Designing a minibinder against a Lachnospiraceae AbiEi antitoxin

Our target is the AbiEi antitoxin, a transcriptional regulator of a type IV toxin-antitoxin system from Lachnospiraceae.

Target sequence: MNLYYELLQYPIFSMKEVNALYSSERTARMALGKLLKENMVLKIRNGLYTCLSGENGGPVVNRFQIASVITPSSYVSHHTAFEYYGTADQVFYEVYVGSETRFHDFEFDGYTYHYVKEQMKEGIVFPEFGGGVRITDKERKFKEIFDIRYK

Starting minibinder sequence: MEKFLKMDTSEKNVDKLKKYLFDEAYYEISDIGFIAIATGNKELIETMKQIFKIASRIRGSKDKKEIVELIKELKSKAREAEKIVKEIFQ

Structure prediction before any mutation:
């Protein structure tokens, strides 16, 4: 069994996925530790990991995919949602992440992931070809804004 | 945002301006970004790109003189964005 190739099936993974491949948690931790030392896997934050791509040397996931898994409810919000929907020609290094539960801001791969308190309980979509991205529903958000501010 | 636009833009006020911008006004600024995306208005989209770029520079800067100049630019662009929004909803 090649652990790296098994983990490529999970663009972002936790120790749970690694533990499922071994009979011992100690063996699983040592196997993951080897991949970390060999720069085949990167730690995003406590409990979250991703693979490095052999093709470009960077993580196999983008900042929008990372934002979508920080907490069970997290999603791409604020100007980061604007970035995702509206332009390919401007990159912001502050990633705004809406979530029901608070997380501490963290840095990974040159980006800062900033917690934003969720202001809507629904209105999240999963874009086609987003690779697991969760993001504000722009049309529902627009209708809400219109009703609240321009009515 | 109206309160943010009315706040005195000076070095003495920089800490209050920055705090109010990101704690309060930024939610309304983000809403205008969604209006831009939902309407597809090219002028509003470009204005919002500039606003978010300026805001990122403000968040990252520790130079009070630079922050004052960036906040002046941000306020000018925010007024432009609000004018475009009013035209959209007239």
């Amino acid at each position: 069994m090649n652990l790296y190739y098994e983990l490529l099936q999970y663009p972002i993974f936790s120790m749970k996925e690694v533990n499922a491949l071994y009979s011992s948690e100690r063996t699983a931790r040592m196997a993951l530790g080897k991949l970390l030392k060999e720069n085949m896997v990167l730690k995003i934050r406590n409990g979250l990991y991703t693979c490095l791509s052999g093709e470009n040397g960077g993580p196999v996931v983008n900042r929008f995919q990372i934002a979508s898994v920080i907490t069970p409810s997290s999603y791409v919000s604020h100007h980061t949602a604007f970035e995702y929907y509206g332009t390919a020609d401007q990159v912001f290094y502050e990633v705004y992440v809406g979530s029901e539960t608070r997380f501490h801001d963290f840095e990974f791969d040159g980006y800062t992931y900033h917690y934003v308190k969720e202001q809507m309980k629904e209105g999240i979509v999963f874009p086609e070809f987003g690779g697991g991205v969760r993001i504000t529903d722009k049309e529902r958000k627009f209708k809400e804004i219109f009703d609240i501010r321009y009515k | 945002m109206e309160k943010f636009l009315k706040m005195d833009t000076s070095e003495k006020n920089v800490d209050k301006l920055k705090k109010y911008l990101f704690d309060e006004a930024y939610y309304e600024i983000s809403d205008i970004g969604f209006i831009a995306i939902a309407t597809g208005n090219k002028e509003l989209i470009e204005t919002m790109k500039q606003i978010f770029k300026i805001a990122s520079r403000i968040r990252g800067s520790k130079d009070k003189k630079e922050i004052v100049e960036l906040i002046k630019e941000l306020k000018s662009k925010a007024r432009e964005a609000e004018k475009i929004v009013k035209e959209i909803f007239q």

Every structure, gain and loss we discuss is a computational estimate rather than a measurement.

1. We begin with Phe52→Leu in the binder's third helix, and when it is modeled, the complex is destabilized. Phe52 rests against the target's His79, Phe82 and Phe92, while the leucine variant cannot be placed reliably. Leucine is still hydrophobic, so this aromatic cluster may prefer a broad, flat ring. The starting design remains our baseline, the best design so far.

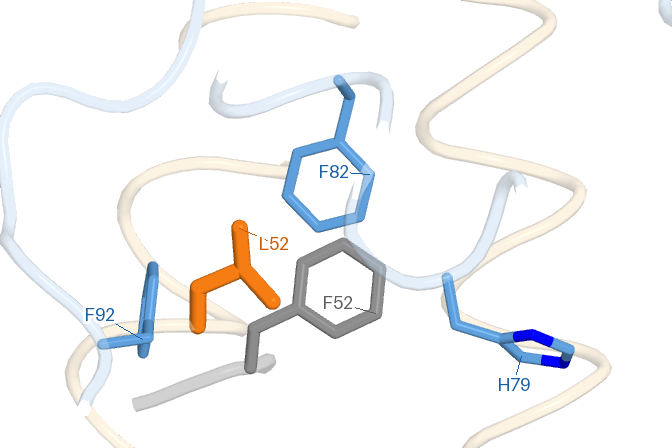
Phe52→Leu, with the old side chain in gray, the new one in orange, and target His79, Phe82 and Phe92 in blue. Only one of the repeated predictions is pictured each time, with dashes for its possible hydrogen bonds; the text goes by what most predictions agree on, which may be fewer bonds.

2. Next comes Phe89→Val in the fourth helix, and the predicted consequence for complex formation is a gain. Valine keeps the contacts with target Phe146 and Tyr150 but no longer reaches Phe142. Elsewhere, binder Ile45, Lys53 and Arg59 meet target Thr87, Gln90 and Glu94, respectively, while binder Ser56 loses its hydrogen bond to Glu94. Perhaps the smaller side chain lets the helices settle differently. We carry Val89 forward.

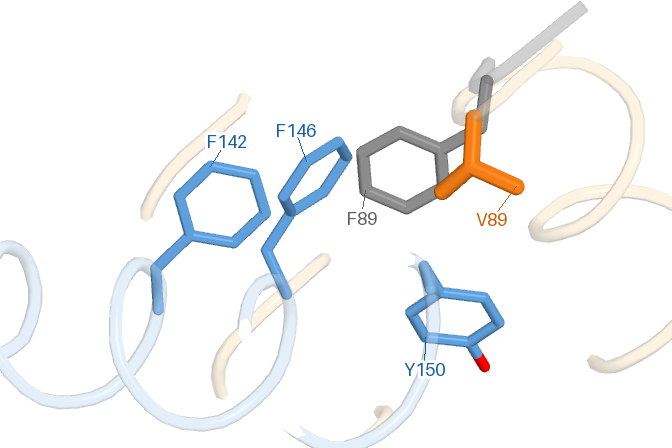
Phe89→Val beside target Phe142, Phe146 and Tyr150.

3. With Asp31→Leu and Gly33→Val, both in the second helix, predicted affinity falls sharply. In the baseline, Asp31 lies against target Ile145 and forms a salt bridge with Arg149, while Gly33 just grazes target Phe82. No dependable binding mode emerges for the variant. Losing the charge pair or crowding the glycine's position could be responsible, and we keep neither replacement.

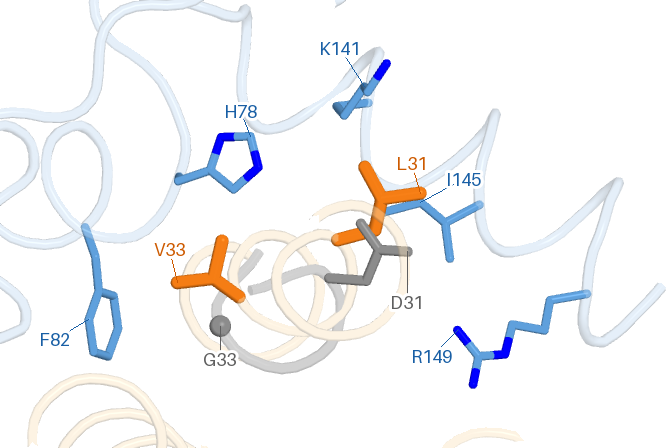
Asp31→Leu and Gly33→Val with target Phe82, Lys141, Ile145 and Arg149.

4. After Phe22→Ile in the second helix and Lys49→Leu in the third, computed affinity stands below the baseline's. Phe22 only brushes target Tyr96, whereas Lys49 runs along target Phe82, Thr87 and Ala88. A long chain with a polar tip may suit this border between ring and loop better than leucine. But the variant's placement is uncertain, and we cannot separate the replacements. The baseline stays.

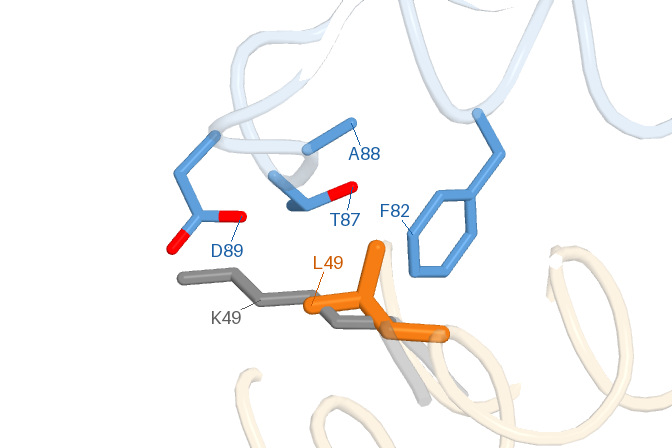
Lys49→Leu near target Phe82, Thr87, Ala88 and Asp89.

5. Ile37→Gln, in the second helix, is predicted to destabilize the complex greatly. Ile37 nestles against target Phe82, Tyr85 and Lys138. We have no trustworthy arrangement for the glutamine variant, but a polar amide would probably be costly to bury against those rings. We retain isoleucine.

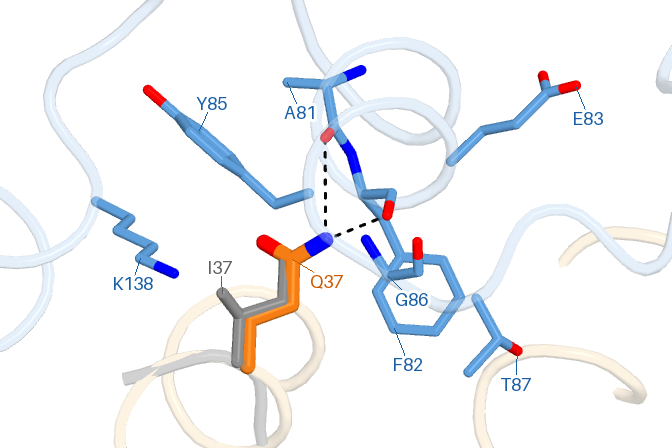
Ile37→Gln among target Phe82, Tyr85, Thr87 and Lys138.

6. In the presence of Ile37→Val and Phe52→Thr, modeled binding appears much diminished. Both original side chains touch target Phe82, with Ile37 also reaching Tyr85 and Lys138, and Phe52 reaching His79 and Phe92. Shrinking both plausibly leaves this largely aromatic surface poorly covered, although the variant gives no reliable structure to inspect. Both replacements are dropped.

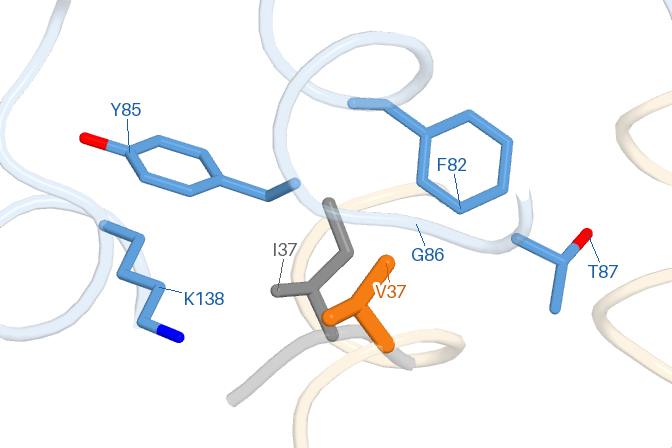
Ile37→Val facing target Phe82, Tyr85, Thr87 and Lys138.

7. When Phe34→Tyr is modeled in the second helix, the complex is strongly stabilized. Phe34 sits among target Ala81, Thr136, Lys138 and Lys141. Tyrosine keeps all but Lys138, adds His78 and Ile145, and forms hydrogen bonds to Thr136 and the His78 backbone. The likely advantage is that the ring stays while its new hydroxyl finds polar partners. Binder Ser30 also gains a hydrogen bond to the target's His79 backbone, though binder Asp31 loses its salt bridge to Arg149. Tyr34 joins the baseline.

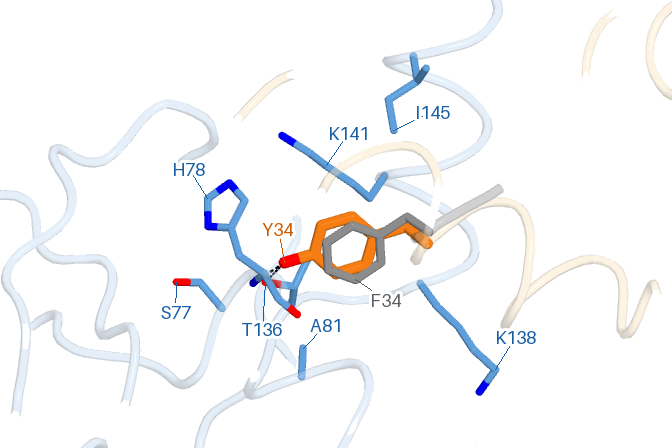
Phe34→Tyr amid target His78, Ala81, Thr136, Lys138, Lys141 and Ile145.

8. For Ile32→Leu in the second helix together with Lys49→Arg, the computed result is a gain in complex formation. Either side chain at position 32 only skims target Arg149. Arg49 preserves lysine's current contacts with target Phe82 and Asp89 and adds a hydrogen bond to the Thr87 backbone, a role well suited to its guanidinium group. That bond may help, though the pairing prevents us from assigning credit. Both replacements go forward, even though binder Ser30 loses its new hydrogen bond and binder Glu46 approaches the like-charged target Asp89.

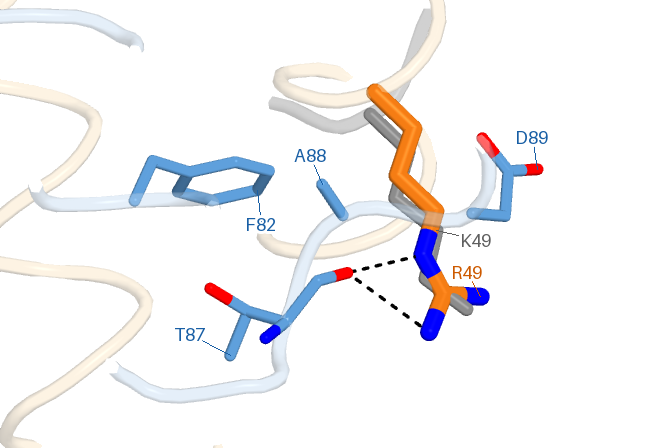
Lys49→Arg alongside target Phe82, Thr87, Ala88 and Asp89.

9. With Phe52→His and Arg59→Leu, both in the third helix, expected affinity falls. Histidine still touches target His79, Phe82 and Phe92, but offers a smaller, more polar ring. Leu59 stays against target Glu94 but cannot make arginine's salt bridge. Either change could account for the loss, and the baseline holds.

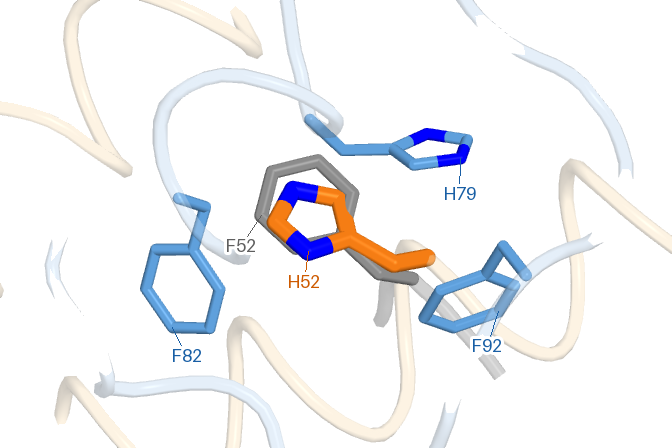
Phe52→His against target His79, Phe82 and Phe92.

10. Predicted affinity after Tyr27→Phe and Ala36→Val, both in the second helix, stands far below the baseline's. Tyr27 leans on target His78, and Ala36 scarcely reaches target Phe82. The variant loses a hydroxyl, gains a branched residue that generally suits helices less well, and cannot be positioned with confidence. The old contacts do not explain so large a loss. Neither replacement is kept.

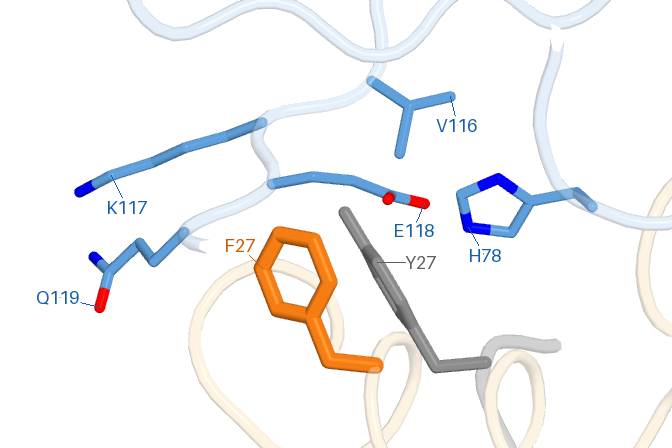
Tyr27→Phe near target His78, Val116, Lys117, Glu118 and Gln119.

11. Leu32→Ile and Val89→Phe restore the starting residues at those positions, and together they strongly destabilize the modeled complex. Leu32 has only a glancing contact with target Arg149, while Val89 meets target Phe146 and Tyr150. The variant has no well-defined placement. The result agrees with the earlier preference for valine at position 89, although position 32 may contribute too. Leu32 and Val89 stay.

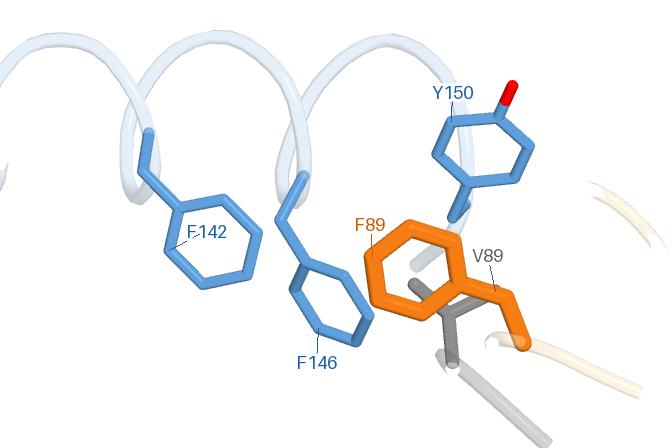
Val89→Phe next to target Phe142, Phe146 and Tyr150.

12. In the presence of Asp31→Ser, predicted binding appears greatly diminished. In the current baseline, Asp31 touches target Ile145 and again has its salt bridge to Arg149. Serine instead touches target His78 and makes a hydrogen bond to Arg149. Binder Glu28 picks up a salt bridge to that arginine, while binder Arg59 loses its own with target Glu94. This suggests that negative charge matters specifically at position 31, so we keep aspartate.

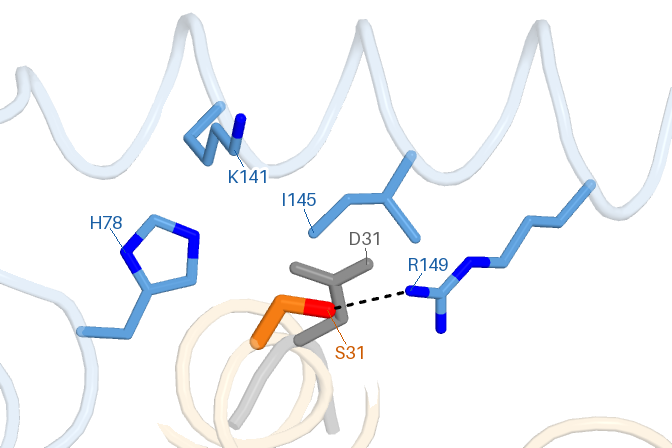
Asp31→Ser with target His78, Lys141, Ile145 and Arg149.

13. When Ile45→Lys and Arg49→Ile are modeled in the third helix, the complex is severely destabilized. Ile45 rests on target Thr87, which lysine hardly reaches. Ile49 keeps target Phe82 and finds Gln90, but gives up Asp89 and the hydrogen bond to the Thr87 backbone. Both replacements seem to loosen the hold on the same target loop, and neither goes forward.

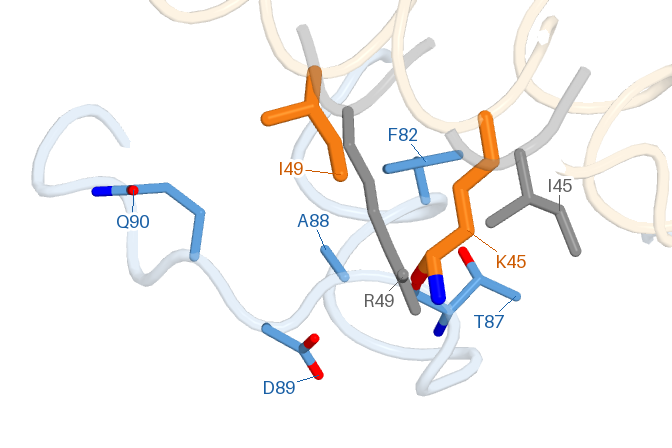
Ile45→Lys and Arg49→Ile by target Phe82, Thr87, Asp89 and Gln90.

14. Phe52→Thr, now on its own, brings a large predicted loss in complex formation. Threonine retains target His79 and Phe92 but no longer reaches Phe82. Elsewhere, binder Tyr26 loses its hydrogen bond to His79, and binder Thr39 leaves target Phe142. Taken with the leucine and histidine variants, this suggests that position 52 needs a large, nonpolar ring. The baseline is unchanged.

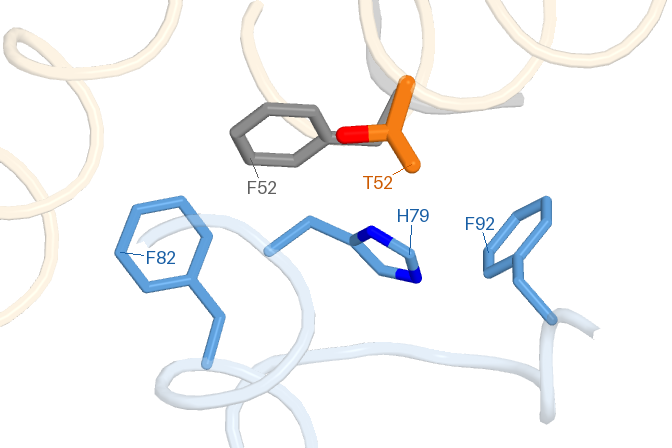
Phe52→Thr opposite target His79, Phe82 and Phe92.

15. With Phe22→Tyr and Gly33→Ala in the second helix, computed affinity rises. Position 22 still only brushes target Tyr96, but alanine turns glycine's faint contact with target Phe82 into real packing. Binder Tyr34 also gains contacts with target Tyr85 and Lys138. A methyl group may fill a small gap and steady the helix where valine may be too bulky, though neither is tested alone. Both replacements enter the baseline.

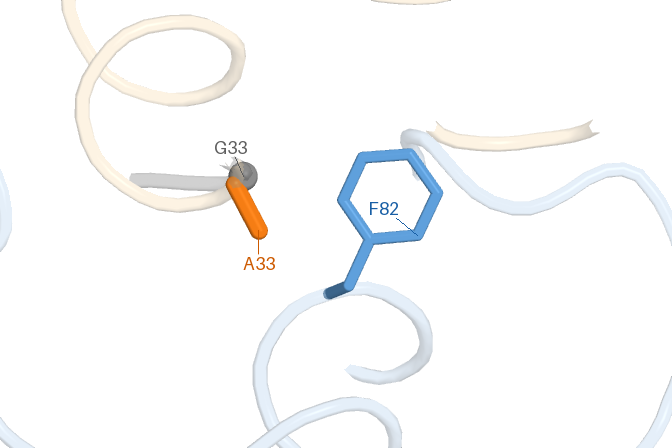
Gly33→Ala beside target Phe82.

That variant is our best overall and is predicted to bind far better than the start. It carries Phe22→Tyr, Ile32→Leu, Gly33→Ala, Phe34→Tyr, Lys49→Arg and Phe89→Val.

Final sequence: MEKFLKMDTSEKNVDKLKKYLYDEAYYEISDLAYIAIATGNKELIETMRQIFKIASRIRGSKDKKEIVELIKELKSKAREAEKIVKEIVQ

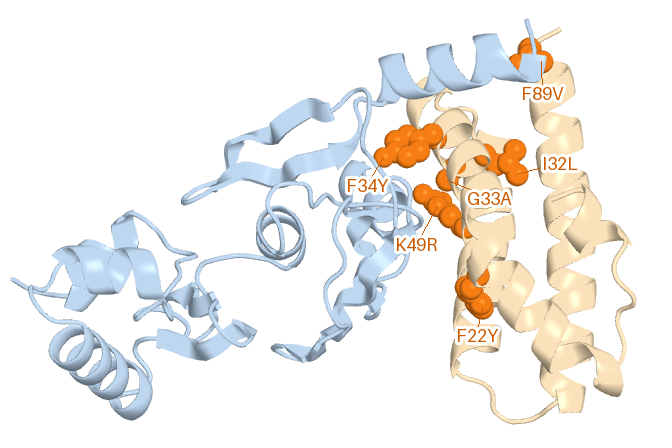
The whole final complex, with the target in pale blue, the binder in pale orange, and side chains that differ from the start as orange spheres.

So what does this target want? The predictions favor nonpolar cover around its Phe82, supplied by binder Ala33, Ile37, Met48 and Phe52, with the clearest evidence for isoleucine at 37 and phenylalanine at 52. They strongly favor tyrosine over phenylalanine at 34, although its hydrogen bonds are not evident in the final model. At 89, compact valine is preferred against target Phe146 and Tyr150. Binder Tyr26, Tyr27 and Ser30 also meet target His78, and binder Ile35, Ala38 and Thr39 cover target Phe142, though no variant isolates their contributions.

Around these patches, the predictions favor complementary charges, most clearly binder Asp31 facing target Lys141 and Arg149. Paired replacements also support binder Arg59 at target Glu94, and binder Arg49 with hydrophobic Ile45 along the target's Thr87 loop. What the predictions disfavor is removing the ring at 52, making 37 polar, neutralizing 31 or restoring the bulky ring at 89.